# Editing a nanobody against a clostridial FeoA family protein

The nanobody covered a mixed surface on its target, a FeoA family protein from Clostridia: a stretch of β-strands, an adjoining loop, and a largely hydrophobic patch formed by helices. CDR3 lay along one strand and reached the helices, while CDR1, CDR2 and framework residues met the loop and nearby strands.

Target sequence: MLLSMVSLGEIKKIKELRGKDSVKSHLQSLGFLPGEKIEVISENPSGIILLIKSTKIAINKAMANKIVVE

Starting nanobody: QVQLVETGGGLVQPGGSLRLSCTASGYTGRVVFLNWVRQAPGKGLEWLSGIDVRSGSTYYVDSVKGRFTISRDNAKNTLYLQMNSLQPDDTAVYFCARQVADDGFGIERLYWGQGTQVTVSS

The two are predicted to dock like this:
């Protein structure tokens, strides 16, 4: 499922990254790696606040659609 | 390199008021959104209010509209939350968070403070 479809408070694992290689490399540099746990902890008007590797990151829907979780 | 410090928490009786402050120091990059978030004991994070830095628009979750007011003082690098008509279920640790733009990928780094405790009890 896409990260944009994950409900508030759910914990998922990253399955794969989509998009151009530059997008994938950027996500990987921030810790978005297959097998890594990710939790959607909040939403605000600008997007989704999530937790990955103990780091809180805000991400918009377009970028969340580049991240497949299971 | 960025430090966010929340102050202004404390113990208050139901119906009371508190003003929280969050002062940033260090380099933050291009700040695009300012947030207040809280976490009640044993609960997840609850987003409360925010400012879109570019437009100046303010936003509130429905449960705090009319009671809480977000504001800022850019000269002091300070974000404020005026909290009125406080009730026991407003008891939480309150955090400020800054969203700093990335290089166009739609990912924003969040910088968080340590939090300030607000306790509403008789």
């Amino acid at each position: 499922m896409l990260l944009s479809m994950v409900s508030l408070g759910e914990i998922k694992k990253i399955k794969e990254l989509r998009g151009k290689d530059s997008v994938k490399s950027h996500l990987q540099s921030l810790g978005f790696l297959p097998g890594e746990k990710i939790e959607v902890i909040s939403e605000n008007p600008s997007g989704i606040i999530l937790l990955i590797k103990s780091t809180k990151i805000a991400i918009n829907k377009a970028m969340a659609n580049k991240i497949v979780v299971e | 390199q960025v430090q966010l410090v929340e102050t202004g928490g404390g113990l208050v009786q139901p119906g009371g008021s508190l003003r929280l402050s969050c002062t940033a120091s260090g380099y933050t990059g291009r700040v695009v959104f300012l947030n207040w978030v809280r976490q009640a004991p044993g609960k997840g994070l609850e987003w409360l209010s925010g400012i879109d830095v570019r437009s100046g628009s303010t936003y509130y979750v429905d449960s705090v509209k009319g009671r809480f007011t977000i504001s800022r003082d850019n000269a002091k690098n300070t974000l404020y939350l005026q909290m009125n008509s406080l009730q026991p279920d407003d008891t939480a640790v309150y955090f400020c968070a800054r969203q700093v733009a990335d290089d166009g990928f739609g990912i924003e780094r969040l910088y968080w403070g340590q939090g300030t405790q607000v306790t509403v009890s008789s």

All structures and binding outcomes described here were computed, not measured. Residues are numbered sequentially along each chain, not by an antibody scheme. Each mutant was made from the baseline, the best design up to that point, and compared with it.

## Mutant 1

With tyrosine in place of Phe105, the binder was predicted to bind about the same. Either ring rested against target Val23, His26 and Met63, so the added hydroxyl apparently offered this helical patch little.

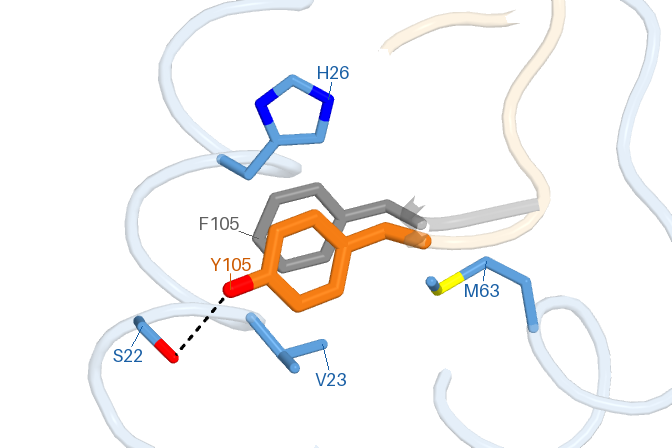
Tyrosine (orange) in place of Phe105 (gray), with target Ser22, Val23, His26 and Met63 in blue. Throughout, dashed lines are the polar contacts of just the one model drawn; some don't hold up in repeat predictions, and the text doesn't count them.

## Mutant 2

The binder with asparagine in place of Asp102 and threonine in place of Asp103 was expected to bind about as avidly as the baseline. Both CDR3 aspartates had grazed target His26. Thr103 hydrogen-bonded to it and Asn102 made no lasting contact, an exchange without net benefit.

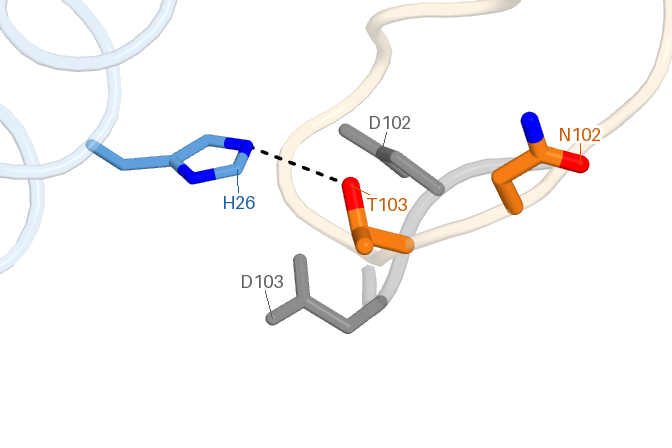
Asparagine and threonine in place of Asp102 and Asp103, with target His26.

## Mutant 3

Putting proline in place of Phe105 left predicted binding roughly unchanged. The ring's packing against target Val23, His26 and Met63 shrank to a faint touch on Met63, suggesting that those contacts contributed little overall.

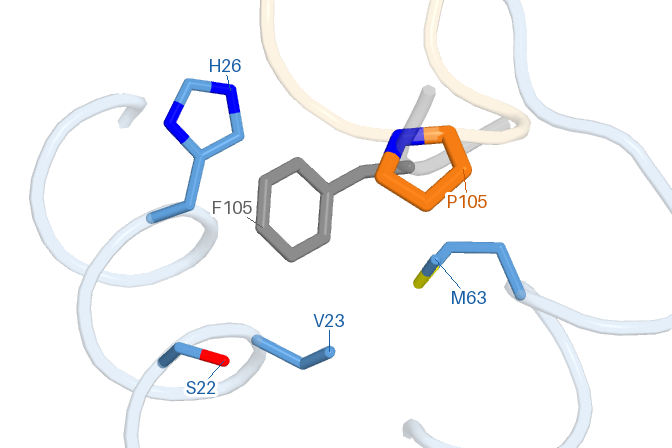
Proline in place of Phe105, with target Val23, His26 and Met63.

## Mutant 4

The binder carrying tyrosine in place of Asp102 roughly matched the baseline in modelled binding. Where aspartate had brushed target His26, tyrosine lay against target Ser46, Ala58, Ile59 and Asn60 and hydrogen-bonded to the backbone of Ser46 and Ile59. Binder Phe33 also gained target Asn44. Why these additions brought no improvement was unclear.

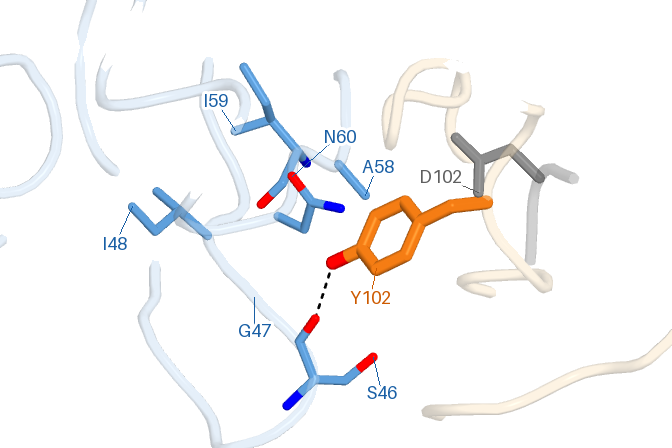
Tyrosine in place of Asp102, the old binder overlaid on the new pose, with target Ser46, Ala58, Ile59 and Asn60.

## Mutant 5

With glutamate in place of Gln99 and alanine in place of Leu110, predicted affinity fell. In CDR3, Gln99 had hydrogen-bonded to target Asn44 and Ser46, and Leu110 had covered target Ile49, Lys56, Ile57 and Ala58. The mutant could not be placed reliably; the new charge, the lost hydrophobic bulk or both may have been responsible.

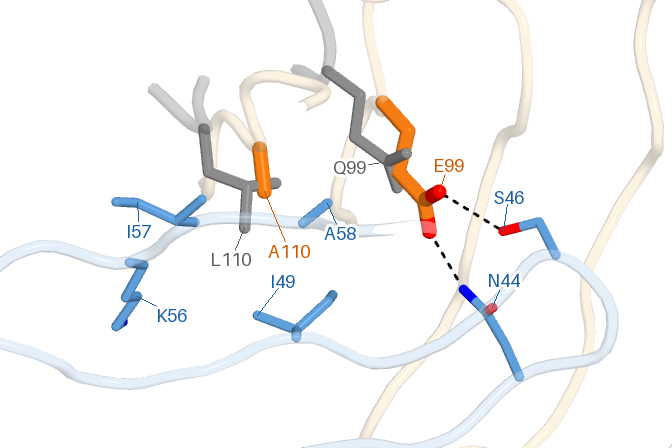
Glutamate and alanine in place of Gln99 and Leu110, with target Asn44, Ser46, Ile49 and Lys56 to Ala58.

## Mutant 6

Tryptophan in place of Leu110 weakened computed binding. Leucine had fitted against the target's strands at Ile49 and Lys56 to Ala58. The indole was plausibly too large for that site, though no dependable pose emerged to show it.

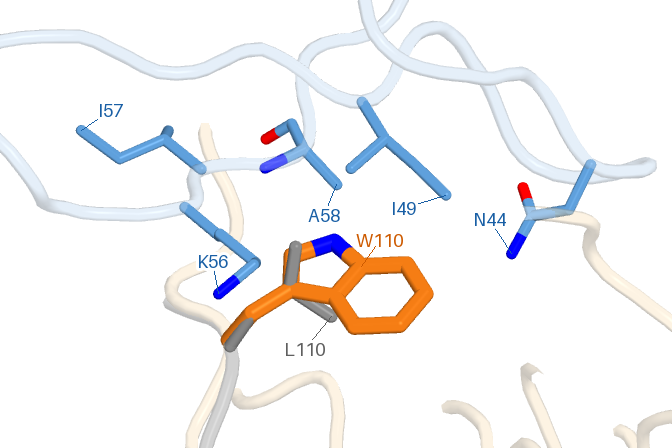
Tryptophan in place of Leu110, with target Ile49 and Lys56 to Ala58.

## Mutant 7

For the mutant with isoleucine in place of Tyr59 and valine in place of Glu108, predicted binding was worse. Tyr59 in CDR2 had leaned on target Pro45, a typical pairing of aromatic ring and proline, while Glu108 had bonded backbone to backbone with target Ala58. The new arrangement was uncertain, and neither edit could be singled out.

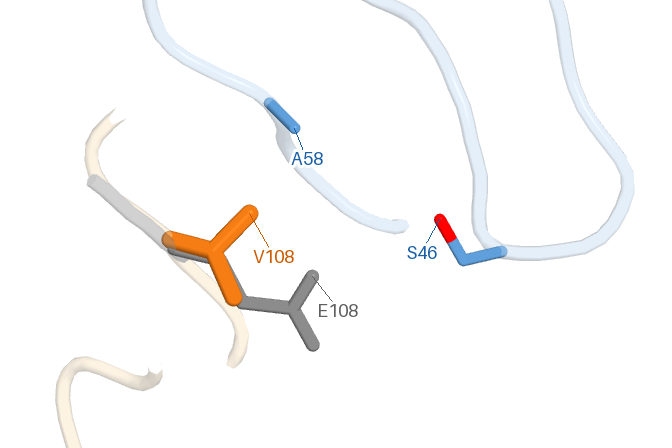
Valine in place of Glu108, with target Ser46 and Ala58.

## Mutant 8

The binder with leucine in place of Phe33 and tyrosine in place of Gly106 was expected to bind less avidly than the baseline. Phe33 in CDR1 had covered target Pro45 and Ser46, and Gly106 had shared a backbone hydrogen bond with target Asn60. Losing the CDR1 ring or glycine's flexibility might have mattered, but the modelled complex was too uncertain to tell.

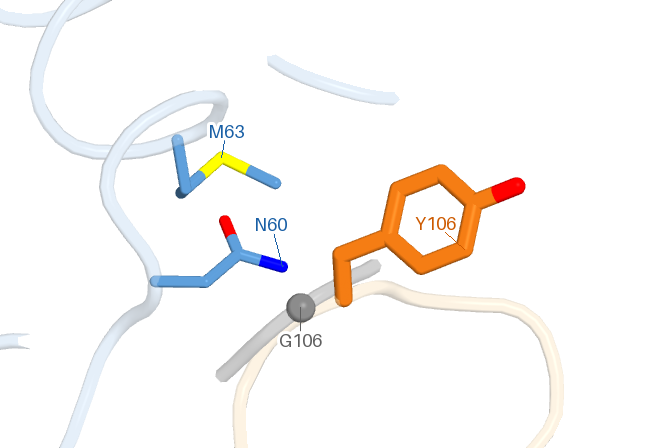
Tyrosine in place of Gly106, with target Asn60 and Met63.

## Mutant 9

Given threonine in place of Asn35 and phenylalanine in place of Leu110, the binder was predicted to bind far worse. No trustworthy pose resulted. The shorter threonine may have missed the hydrogen bond from CDR1 to target Asn44, and phenylalanine may have fitted poorly beside target Ile49.

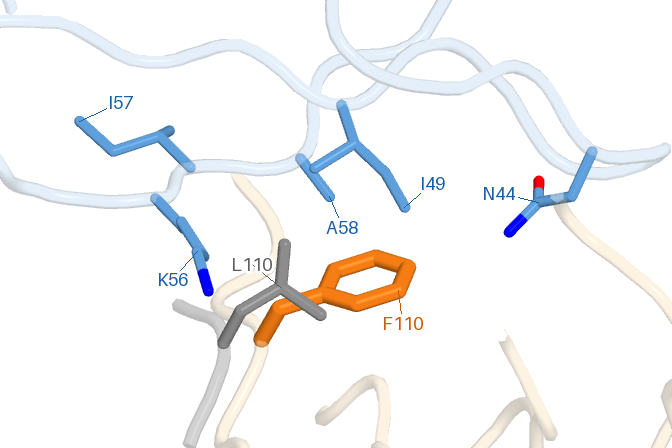
Phenylalanine in place of Leu110, with target Asn44, Ile49 and Lys56 to Ala58.

## Mutant 10

The binder carrying valine in place of Asn35 and proline in place of Asp103 fell far short of the baseline in computed binding. Valine's side chain could not reproduce the hydrogen bond to target Asn44, and proline may have constrained CDR3 near target His26. With the pose unresolved, either could have caused the loss.

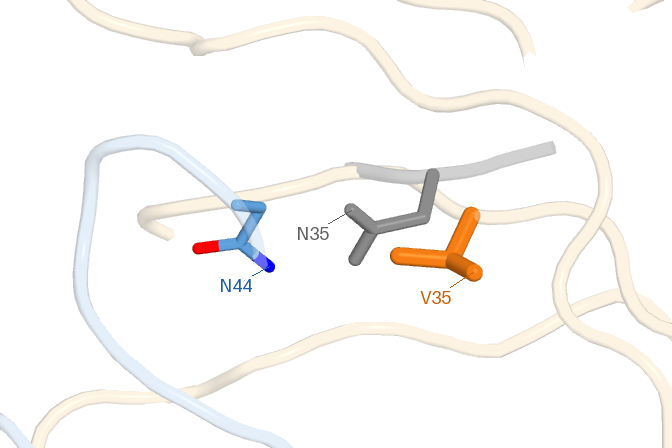
Valine in place of Asn35, with target Asn44.

## Mutant 11

With arginine in place of Tyr59 and tyrosine in place of Gly106, predicted affinity fell sharply. The original residues had met target Pro45 and Asn60, respectively; their replacements could not be located with confidence. Tyr106 had now appeared in two weaker mutants, though never alone.

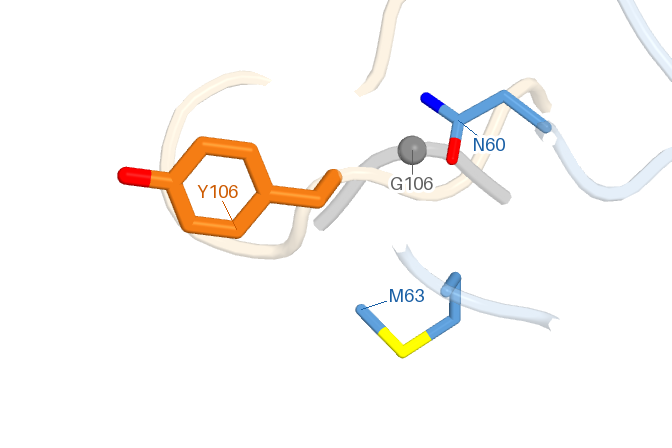
Tyrosine in place of Gly106, with target Asn60 and Met63.

## Mutant 12

Glycine in place of Asp103, together with serine in place of Glu108, greatly strengthened predicted binding. Gly103 still only skimmed target His26, and Ser108 kept the backbone bond to target Ala58. The gains lay elsewhere: binder Asp102 formed a backbone hydrogen bond to target His26, and binder Leu110 paired its backbone with that of target Lys56.

Smaller, uncharged residues may have let CDR3 settle along the strand, although the credit could not be divided between them. Both edits were carried forward as the new baseline.

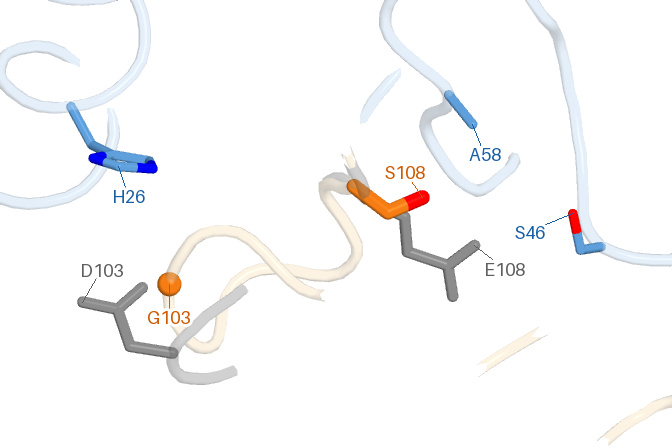
Glycine and serine in place of Asp103 and Glu108, with target His26, Ser46 and Ala58.

## Mutant 13

For the mutant with phenylalanine in place of Ser108, modelled binding was worse. Phe108 kept the backbone bond to target Ala58 and added packing there, but binder Leu110 lost its backbone bond to target Lys56. The ring may have disturbed the neighbouring strand pairing.

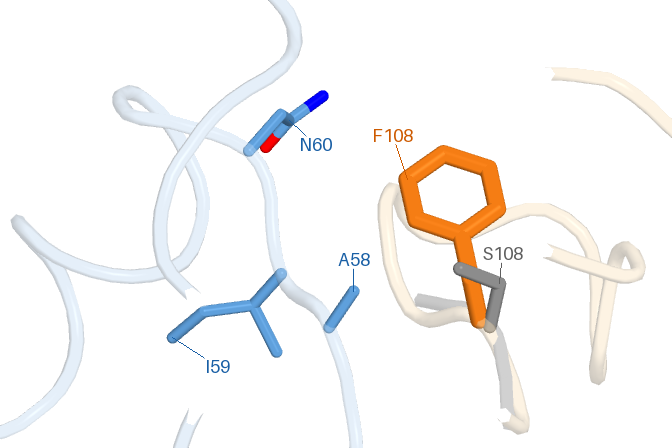
Phenylalanine in place of Ser108, with target Ala58, Ile59 and Asn60.

## Mutant 14

The binder with tyrosine in place of Phe105 was expected to bind about as avidly as the new baseline. The ring retained target Val23 and Met63 but left His26, again suggesting a tolerant position.

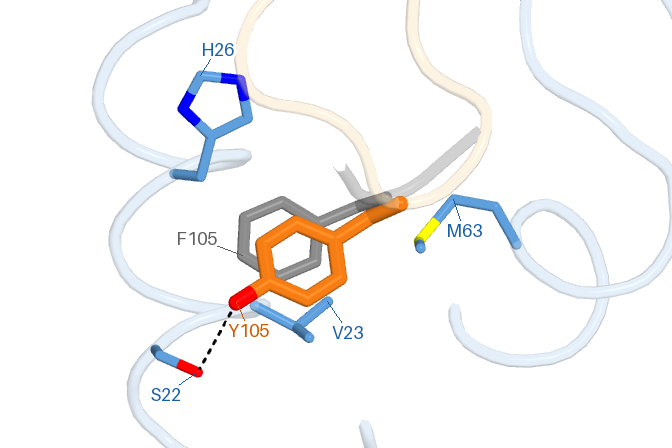
Tyrosine in place of Phe105, with target Val23, His26 and Met63.

## Mutant 15

Putting asparagine in place of Gly103 and phenylalanine in place of Leu110 made predicted binding worse. Asn103, like glycine, scarcely met target His26. Phe110 kept target Ile49 and Lys56, including the backbone bond, but lost Ile57 and Ala58. That poorer fit was a plausible cause, though the edits were not separated.

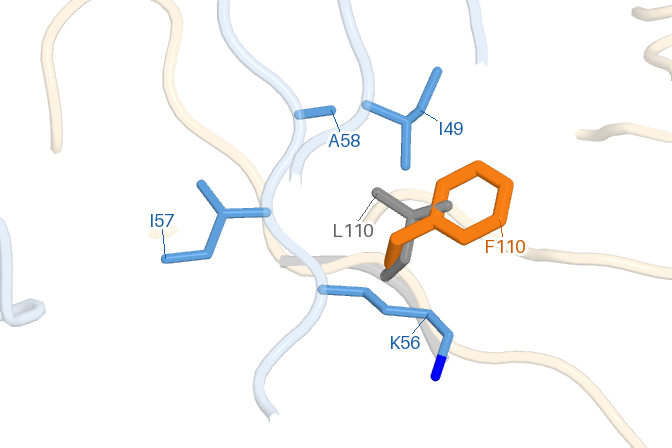
Phenylalanine in place of Leu110, with target Ile49 and Lys56 to Ala58.

## Mutant 16

The binder carrying isoleucine in place of Leu110 underperformed the baseline in computed binding. Isoleucine retained target Ile49, Ile57 and Ala58 but lost both the packing and the backbone bond at Lys56. Since the two residues are isomers, shape appeared to matter here.

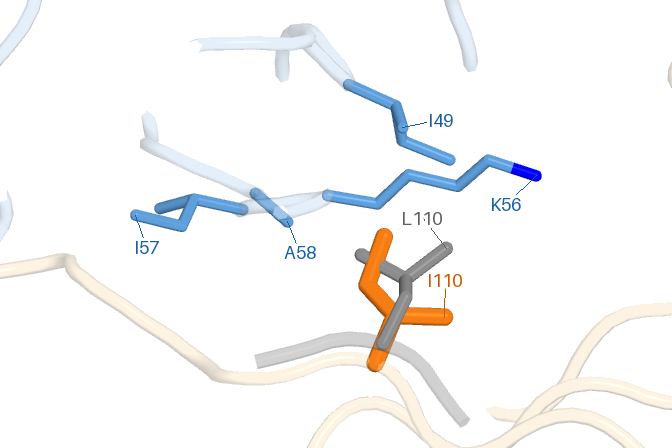
Isoleucine in place of Leu110, with target Ile49 and Lys56 to Ala58.

## Mutant 17

With valine in place of Leu110, predicted affinity rose greatly. Valine preserved leucine's packing against target Ile49, Lys56, Ile57 and Ala58, and the backbone bond to Lys56. Meanwhile, binder Phe105 lost target Met63, and binder Ile107 lost target Leu30.

These contacts did not explain the gain. Valine's β-branching favors an extended backbone, but isoleucine shares that trait, so valine's smaller size may also have been needed. Val110 joined the baseline.

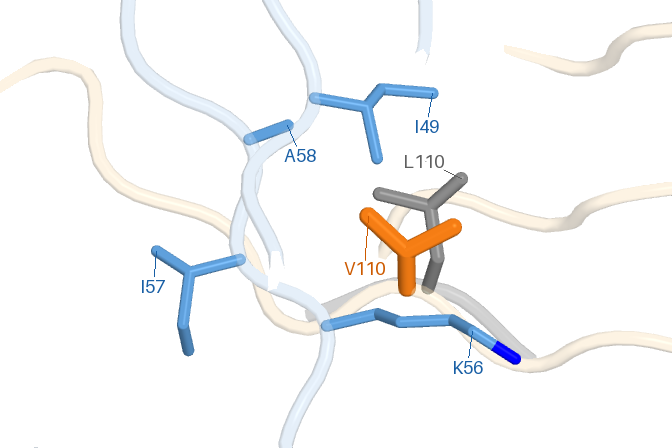
Valine in place of Leu110, with target Ile49 and Lys56 to Ala58.

## Mutant 18

Threonine in place of Ser108, together with leucine in place of Val110, greatly weakened modelled binding. Thr108 added a hydrogen bond to the backbone of target Ala58, and Leu110 made the same contacts as valine. Binder Phe105 and Ile107 regained target Met63 and Leu30, respectively, while binder Phe33 lost target Asn44. Undoing the valine edit may have been enough to cause the drop, leaving threonine's effect uncertain.

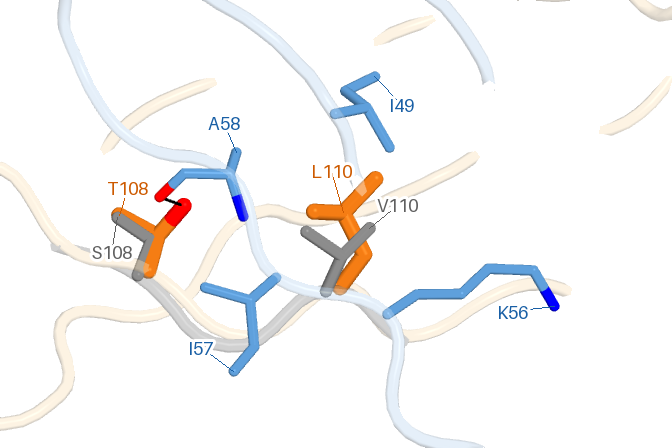
Threonine and leucine in place of Ser108 and Val110, with target Ile49 and Lys56 to Ala58.

## The final design

The best design was mutant 17, with glycine in place of Asp103, serine in place of Glu108 and valine in place of Leu110. It was predicted to bind far better than the starting nanobody, and its interface was modelled with confidence.

Final nanobody: QVQLVETGGGLVQPGGSLRLSCTASGYTGRVVFLNWVRQAPGKGLEWLSGIDVRSGSTYYVDSVKGRFTISRDNAKNTLYLQMNSLQPDDTAVYFCARQVADGGFGISRVYWGQGTQVTVSS

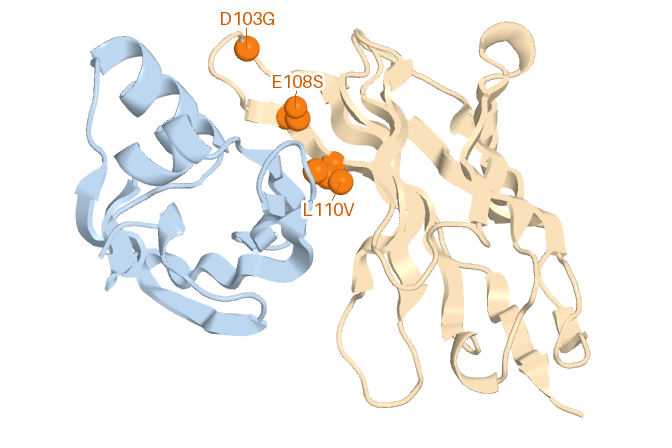
The whole final complex, with the target pale blue, the binder pale orange and the side chains that differ from the start as orange spheres.

## What this target wants from a binder

The predictions favored a CDR3 running along the target's strand, with the backbones of binder Gly106, Ser108 and Val110 bonded to those of target Asn60, Ala58 and Lys56. Binder position 110 did best with compact, hydrophobic valine, ahead of leucine, while isoleucine and tryptophan each trailed leucine. Small, uncharged residues at binder positions 103 and 108 were favored as a pair.

Around this core, the binder's Asn35 and Gln99 offered amides to target Asn44, with Gln99 also reaching target Ser46. The binder's aromatic Phe33, Trp47 and Tyr59 surrounded target Pro45, its Ile107 met target Leu27, Ile59 and Met63, and its Trp112 covered target Ile49 and Lys56. Keeping these residues looked prudent, although they were edited only in pairs or not at all.

The predictions argued against aromatic bulk at binder positions 108 and 110 and, less certainly, against replacing binder Asn35, Tyr59 or Gly106. Binder positions 102 and 105 tolerated change without rewarding it. Overall, the predictions favored modest side chains that preserved backbone pairing with the target over edits that simply added contacts.